# Nanobody design against ribonuclease VapC

The target is ribonuclease VapC from Actinomycetes.

Target sequence: MIILDTNVISELMRGGSAEITRWLASVRGDDLHTTVITRAEIGYGIARLPDGRRRDQLRGRARTVFAQIADRTLSLDVAAADRYGELVAARERSGRPISAPGAQIASIAFVHGATVATRNTADFADCGVDVVNPFAA

Starting nanobody, numbered sequentially along the chain: QVQLQESGGGLVQAGGSLRLSCAASGSISKFLMMGWYRQAPGKQRELVAVIILGIPNYADSVKGRFTISRDNAKNTVYLQMDSLRPEDTAVYYCNALSLSSSESNYWGQGTQVTVSS

Predicted complex (target, then binder):
Amino acid sequence: MIILDTNVISELMRGGSAEITRWLASVRGDDLHTTVITRAEIGYGIARLPDGRRRDQLRGRARTVFAQIADRTLSLDVAAADRYGELVAARERSGRPISAPGAQIASIAFVHGATVATRNTADFADCGVDVVNPFAA
Amino acid sequence: QVQLQESGGGLVQAGGSLRLSCAASGSISKFLMMGWYRQAPGKQRELVAVIILGIPNYADSVKGRFTISRDNAKNTVYLQMDSLRPEDTAVYYCNALSLSSSESNYWGQGTQVTVSS
Repeated sequence: MIILDTNVISELMRGGSAEITRWLASVRGDDLHTTVITRAEIGYGIARLPDGRRRDQLRGRARTVFAQIADRTLSLDVAAADRYGELVAARERSGRPISAPGAQIASIAFVHGATVATRNTADFADCGVDVVNPFAA
Repeated sequence: QVQLQESGGGLVQAGGSLRLSCAASGSISKFLMMGWYRQAPGKQRELVAVIILGIPNYADSVKGRFTISRDNAKNTVYLQMDSLRPEDTAVYYCNALSLSSSESNYWGQGTQVTVSS
């Protein structure tokens, strides 16, 4: 099971790259998931844009991407919520705080035994989850 | 199993247009990616255009000239190639990656595109 972080989904909405395309060819399609956290982050990022063609385009692209993977979009359930507090507190104690959305994604990944795919692997360091960078050649 | 069948290749003059089609046969499935690669003689196979989770992506060399589209009802992907150049001469391969199965990577047999100067 692989969870695509917000920056991976955002790259796909912009049309991807040679690196992400090559990485997607190397993984099992039935392993690919995202989270309601990523869906919320992308929805916010679009909603805050000024009215216009760019916002409408991005809204349409987001709607298209999330429709394709709707049955692969994981929720923040009770098990993941119970993991969240320990994860955030541990990162704070080590002087490497994690954002709330990042911690929620990491908590979902932890309870599913999933790998997080992200451009920023350091963001998920020491979260008890495996991490890959789809953009590293 | 999914089988991919390309059509629409041929000989065309520089500045002309062609439309390639790739029909997926067999069980209908969700695709992570569906699109086109090409290989010129003596060169490596390269990405031309793909649709990833419904979003089109193009190689820089074809942006503004080629348009990829998909008809989900026909389970078919199209490549409209306009303003063709001699350097677009290649064998064009359809490629599909399944979203719904562990057997994920399918290739067509290729269709020749030749652009005369």

Every structure and binding effect described here is a computed prediction, not a measurement.

## The CDR3 contacts

The first step is L97F, in the nanobody's CDR3, where leucine rests against the target's A25. The swap is predicted to be helpful and is carried forward. The nanobody shifts, and F97 packs against the target's L24 and G29. The larger ring probably covers this nonpolar patch better, though contacts also change elsewhere.

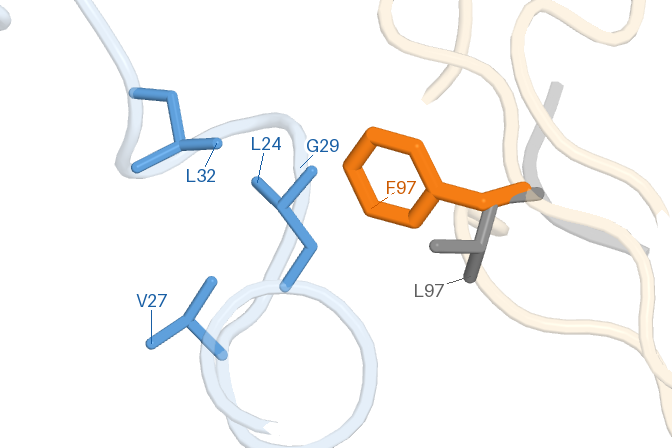
L97F near target L24, V27, G29 and L32, with the old side chain gray, the new one orange and target residues blue. Each close-up shows one of several predicted models, with close polar atoms joined by dashes; the description keeps to bonds found in a majority of the models.

Next comes L99Y. The binder's L99 packs against target L32 and Q68, and its backbone hydrogen-bonds to Q68 and R72. Tyrosine is predicted to be very harmful. The pose moves, leaving Y99 against R72 without those bonds, which suggests the ring does not fit leucine's site.

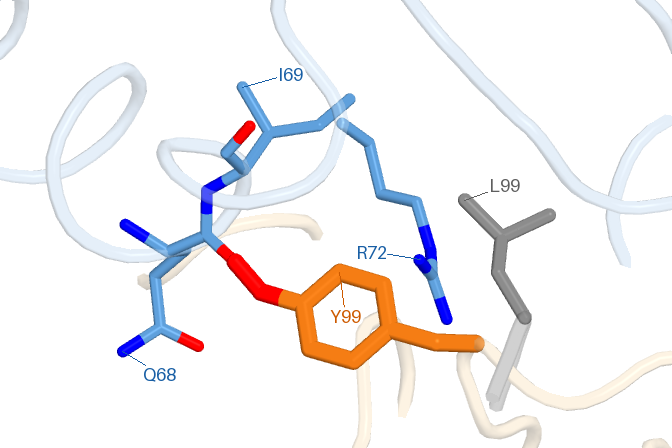
L99Y with target Q68, I69 and R72.

## CDR2 and the far end of CDR3

L53V shortens a CDR2 leucine that lies on the target's R61, T64 and V65, with a backbone hydrogen bond to R61. The prediction is that this is harmful. Valine touches target M13 and R61 but loses the bond and, probably for lack of reach, T64 and V65.

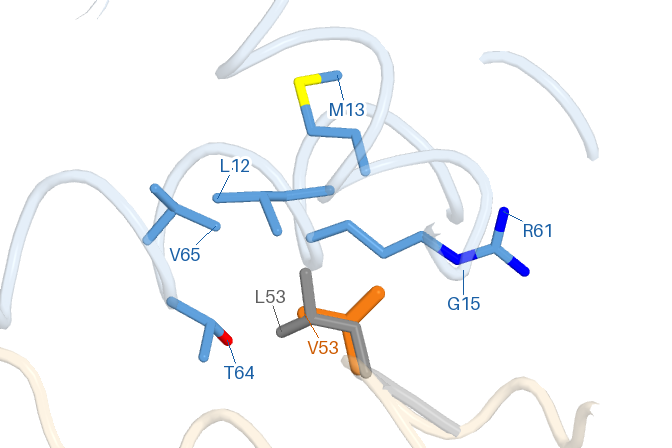
L53V with target L12, M13, R61, T64 and V65.

Nearby, I55L replaces an isoleucine resting on target R14, G15 and R61. This swap is predicted to be harmless but brings no gain, so I55 stays. Leucine makes the same contacts, as might be expected from a nonpolar side chain of equal size.

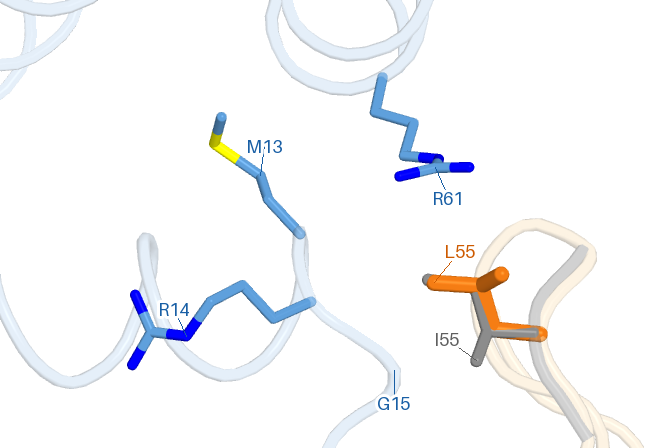
I55L with target M13, R14, G15 and R61.

In CDR3, N105R replaces an asparagine that hydrogen-bonds to the target backbone at L24 and V27 and touches A25. Arginine is predicted to be harmful. It keeps the L24 bond and A25 contact but loses V27. A short amide seems better suited to bridging these backbone groups.

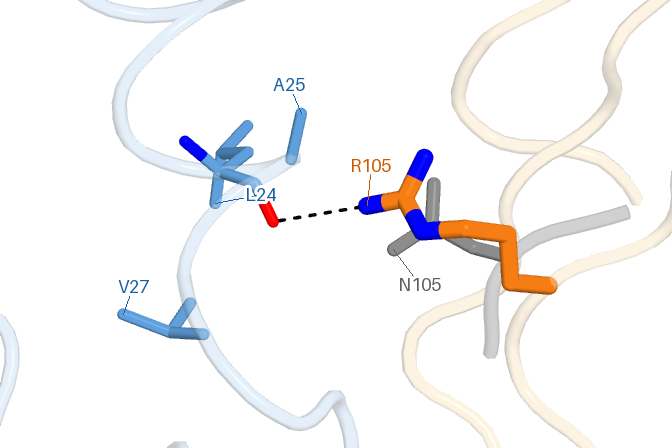
N105R with target L24, A25 and V27.

## The site around target L32 and Q68

L99P alters the leucine held by target L32, Q68 and R72. A very harmful effect is predicted. The binder repositions, and P99 trades leucine's contacts for a backbone bond with target D30. Proline has neither leucine's reach nor a backbone NH, and either lack could matter.

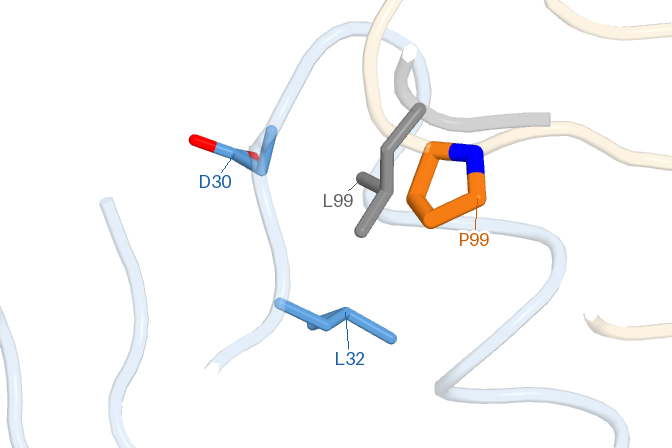
L99P with target D30 and L32.

L99Q puts a polar amide in place of the same leucine and its packing on target L32 and Q68. It too is predicted to be very harmful. In a shifted pose, glutamine only hydrogen-bonds to target R72, apparently a poor exchange for nonpolar packing.

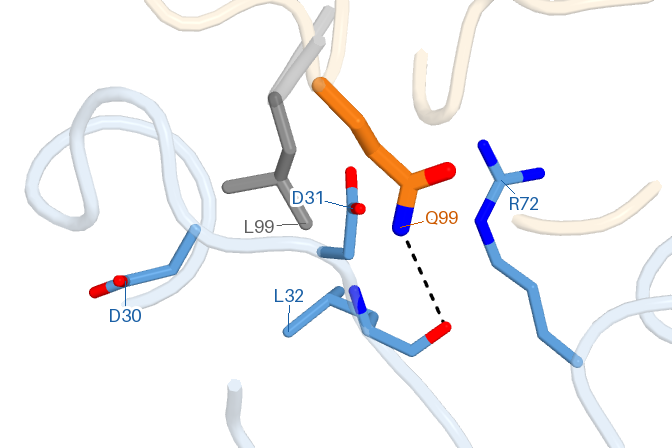
L99Q with target D30, D31, L32 and R72.

## The CDR2 face and its neighbors

One step combines L53A and F97H. In the best design so far, L53 covers target R61, T64 and V65, while F97 covers L24 and G29. Together the swaps are predicted to be very harmful. Alanine only grazes target L12 and R61. Histidine stays on L24 and bonds to its backbone, but the binder's N105 loses its own bond there. Reduced nonpolar packing is a likely cause, though the two effects cannot be separated.

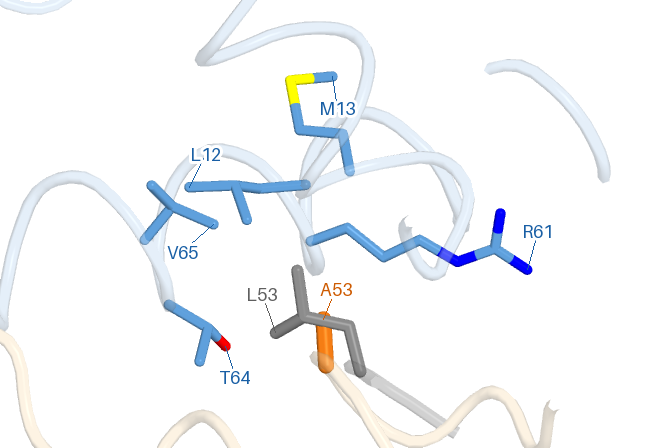
L53A with target L12, M13, R61, T64 and V65.

I55W brings a large ring to isoleucine's place on target R14, G15 and R61. Tryptophan is predicted to be harmful. It touches the same residues, so the contacts do not explain the result. Since leucine is tolerated, bulk may be the problem.

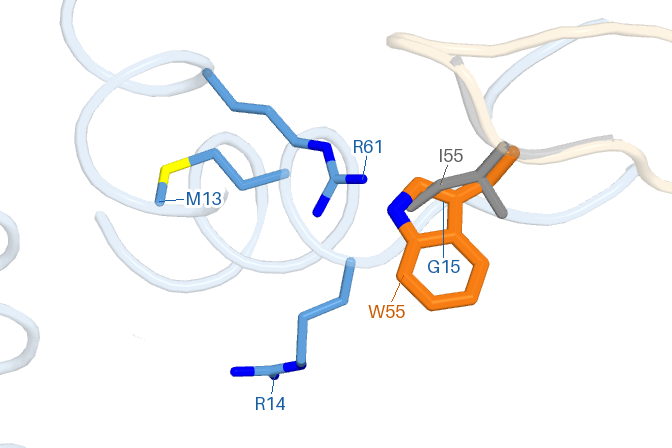
I55W with target M13, R14, G15 and R61.

With L53E, an acid replaces the leucine on target R61, T64 and V65. The change is predicted to be very harmful. Glutamate still reaches these residues, but forms no salt bridge with R61 and loses the backbone bond to it. The binder's L99 also loses its bond to target Q68. Placing an unpaired charge against a partly nonpolar surface is probably costly.

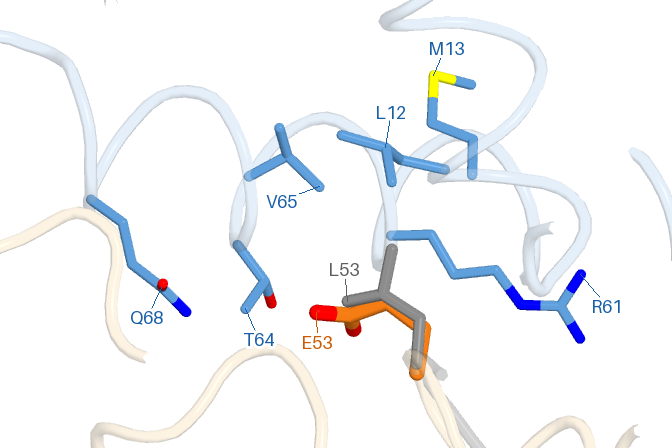
L53E with target L12, M13, R61, T64 and V65.

The next step pairs I52V in CDR2 with S98T in CDR3. I52 packs against target L12 and G15, while S98 only brushes G29 and Q68. The pair is predicted to be helpful, and both swaps are kept. V52 stays on G15, T98 hydrogen-bonds to Q68, and the binder's M33 and L53 now reach target L12. The new bond or the repacking could be responsible, and neither swap is tested alone.

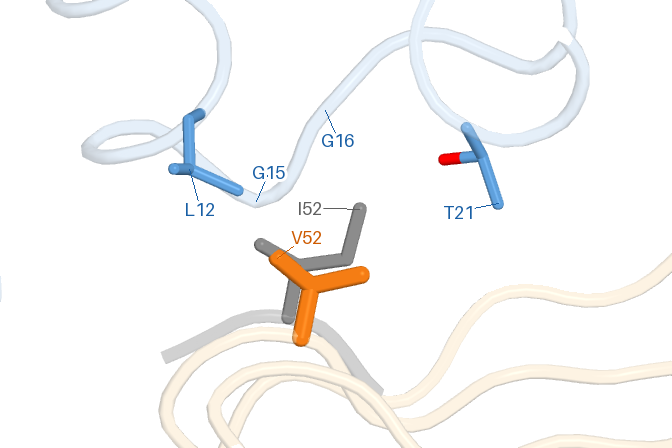
I52V with target L12, G15, G16 and T21.

## CDR3 along the target's G29 and D30

S104G removes a side chain that makes only glancing contact with target D30 and L32. This is predicted to be helpful and becomes part of the best design so far. Glycine itself hardly meets the target, but the binder's S102 and E103 gain backbone-to-backbone hydrogen bonds with target G29. Its flexibility probably lets the loop settle there.

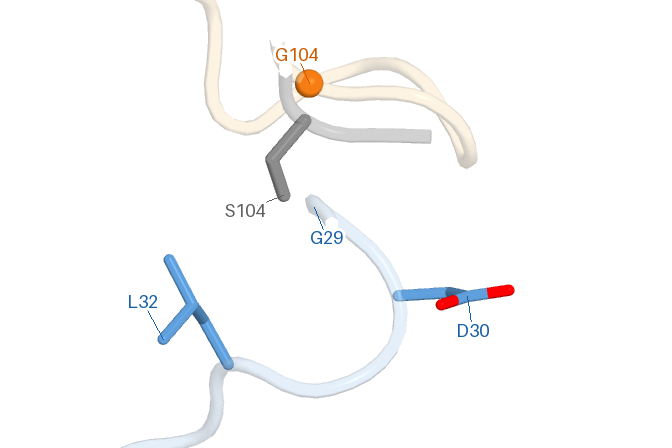
S104G with target G29, D30 and L32.

L99Y and S100T are then made together. L99 now packs on target L32, Q68 and I69, with backbone bonds to Q68 and R72, and S100 touches Q68. The combination is predicted to be very harmful. The pose shifts, Y99 merely skims target D30, D31 and R72, and T100 finds no lasting contact. Tyrosine is the likelier cause, given its earlier result alone.

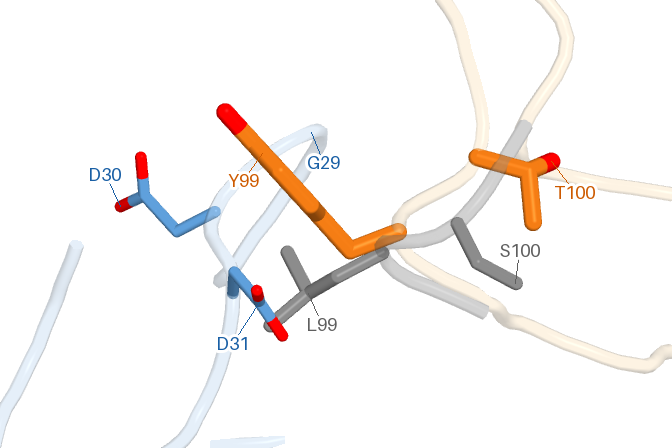
L99Y and S100T with target G29, D30 and D31.

## Side chains facing the target's helices

L99V shortens the leucine spanning target L32, Q68 and I69. Even this conservative swap is predicted to be very harmful. Valine keeps its packing on Q68 and I69 and the R72 bond, but loses L32 and the Q68 bond. Every replacement at position 99 loses these same contacts, suggesting that leucine's exact shape matters.

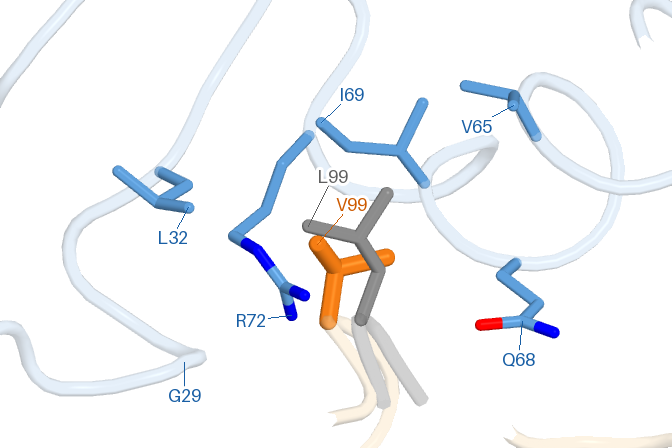
L99V with target G29, L32, V65, Q68, I69 and R72.

L53P replaces a leucine that now packs against target L12 and R61 and bonds to R61 through its backbone. Proline is predicted to be harmful. The bond survives but the packing does not, and the binder's M33 and V52 also lose touch with target L12. Leucine's side chain thus seems to matter beyond that bond.

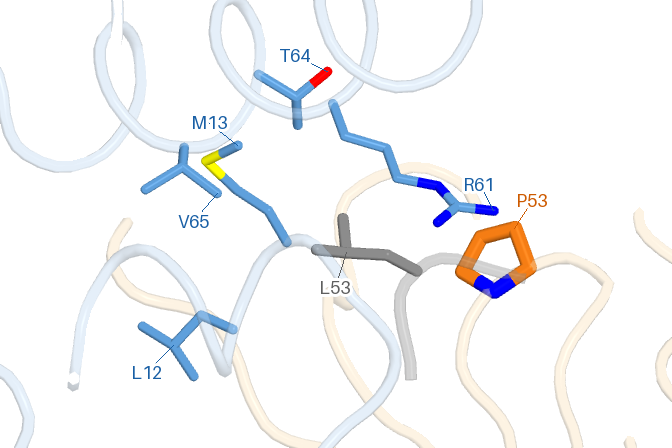
L53P with target L12, M13, R61, T64 and V65.

## The CDR3 backbone at target G29

E103R reverses the charge of a residue whose backbone hydrogen-bonds to that of target G29. The swap is predicted to be harmless, with no advantage, and is not kept. Arginine makes the same bond, which needs no particular side chain.

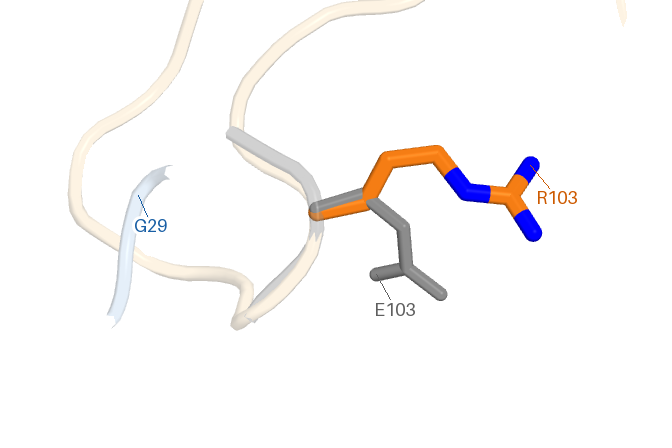
E103R with target G29.

E103S places a small, neutral residue at that same backbone contact with target G29. It is likewise predicted to be harmless without helping, so E103 remains. The bond persists, again suggesting that the side chain contributes little.

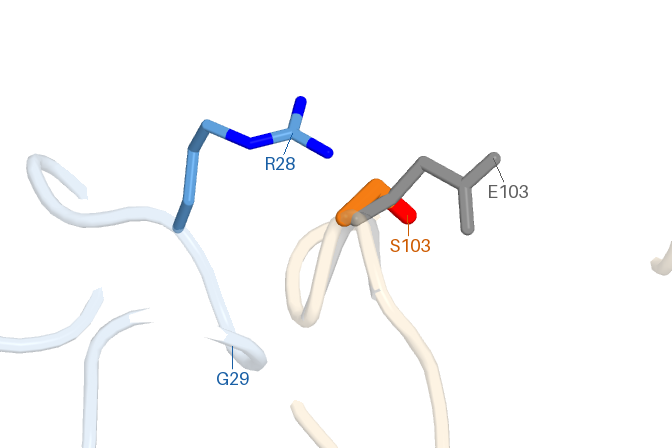
E103S with target R28 and G29.

## The resulting interface

The best design overall carries I52V, L97F, S98T and S104G. It is predicted to bind far better than the starting nanobody, with a confidently modelled interface.

Final sequence: QVQLQESGGGLVQAGGSLRLSCAASGSISKFLMMGWYRQAPGKQRELVAVIVLGIPNYADSVKGRFTISRDNAKNTVYLQMDSLRPEDTAVYYCNAFTLSSSEGNYWGQGTQVTVSS

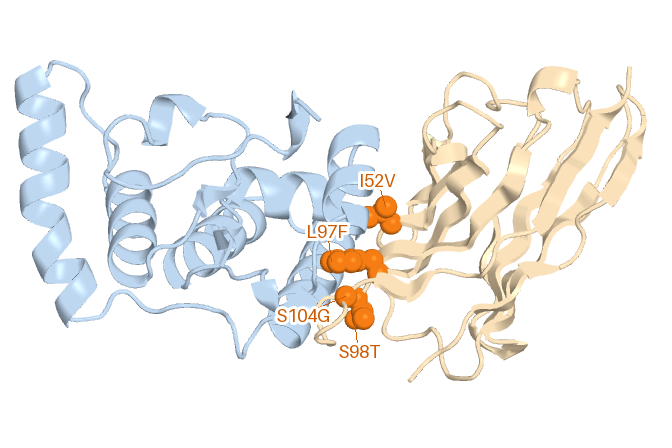
The final complex, with the target pale blue, the binder pale orange and side chains that differ from the start as orange spheres.

The predictions favor well-fitted nonpolar side chains at the heart of the interface. Binder position 99 needs leucine against target L32, Q68 and I69, and tyrosine, proline, glutamine and valine are all best avoided there. Position 53 also prefers leucine, against target L12 and R61, over shorter or acidic residues. Phenylalanine suits position 97, on target L24 and L32, while position 55 accepts isoleucine or leucine but not tryptophan.

Around this core, the predictions favor hydrogen bonds to the target backbone: asparagine rather than arginine at binder position 105, and glycine at 104, which appears to bring CDR3 against target G29. V52 and T98 are supported as a pair, with the threonine bonding to target Q68. Position 103 works through its backbone and tolerates acidic, basic and neutral side chains.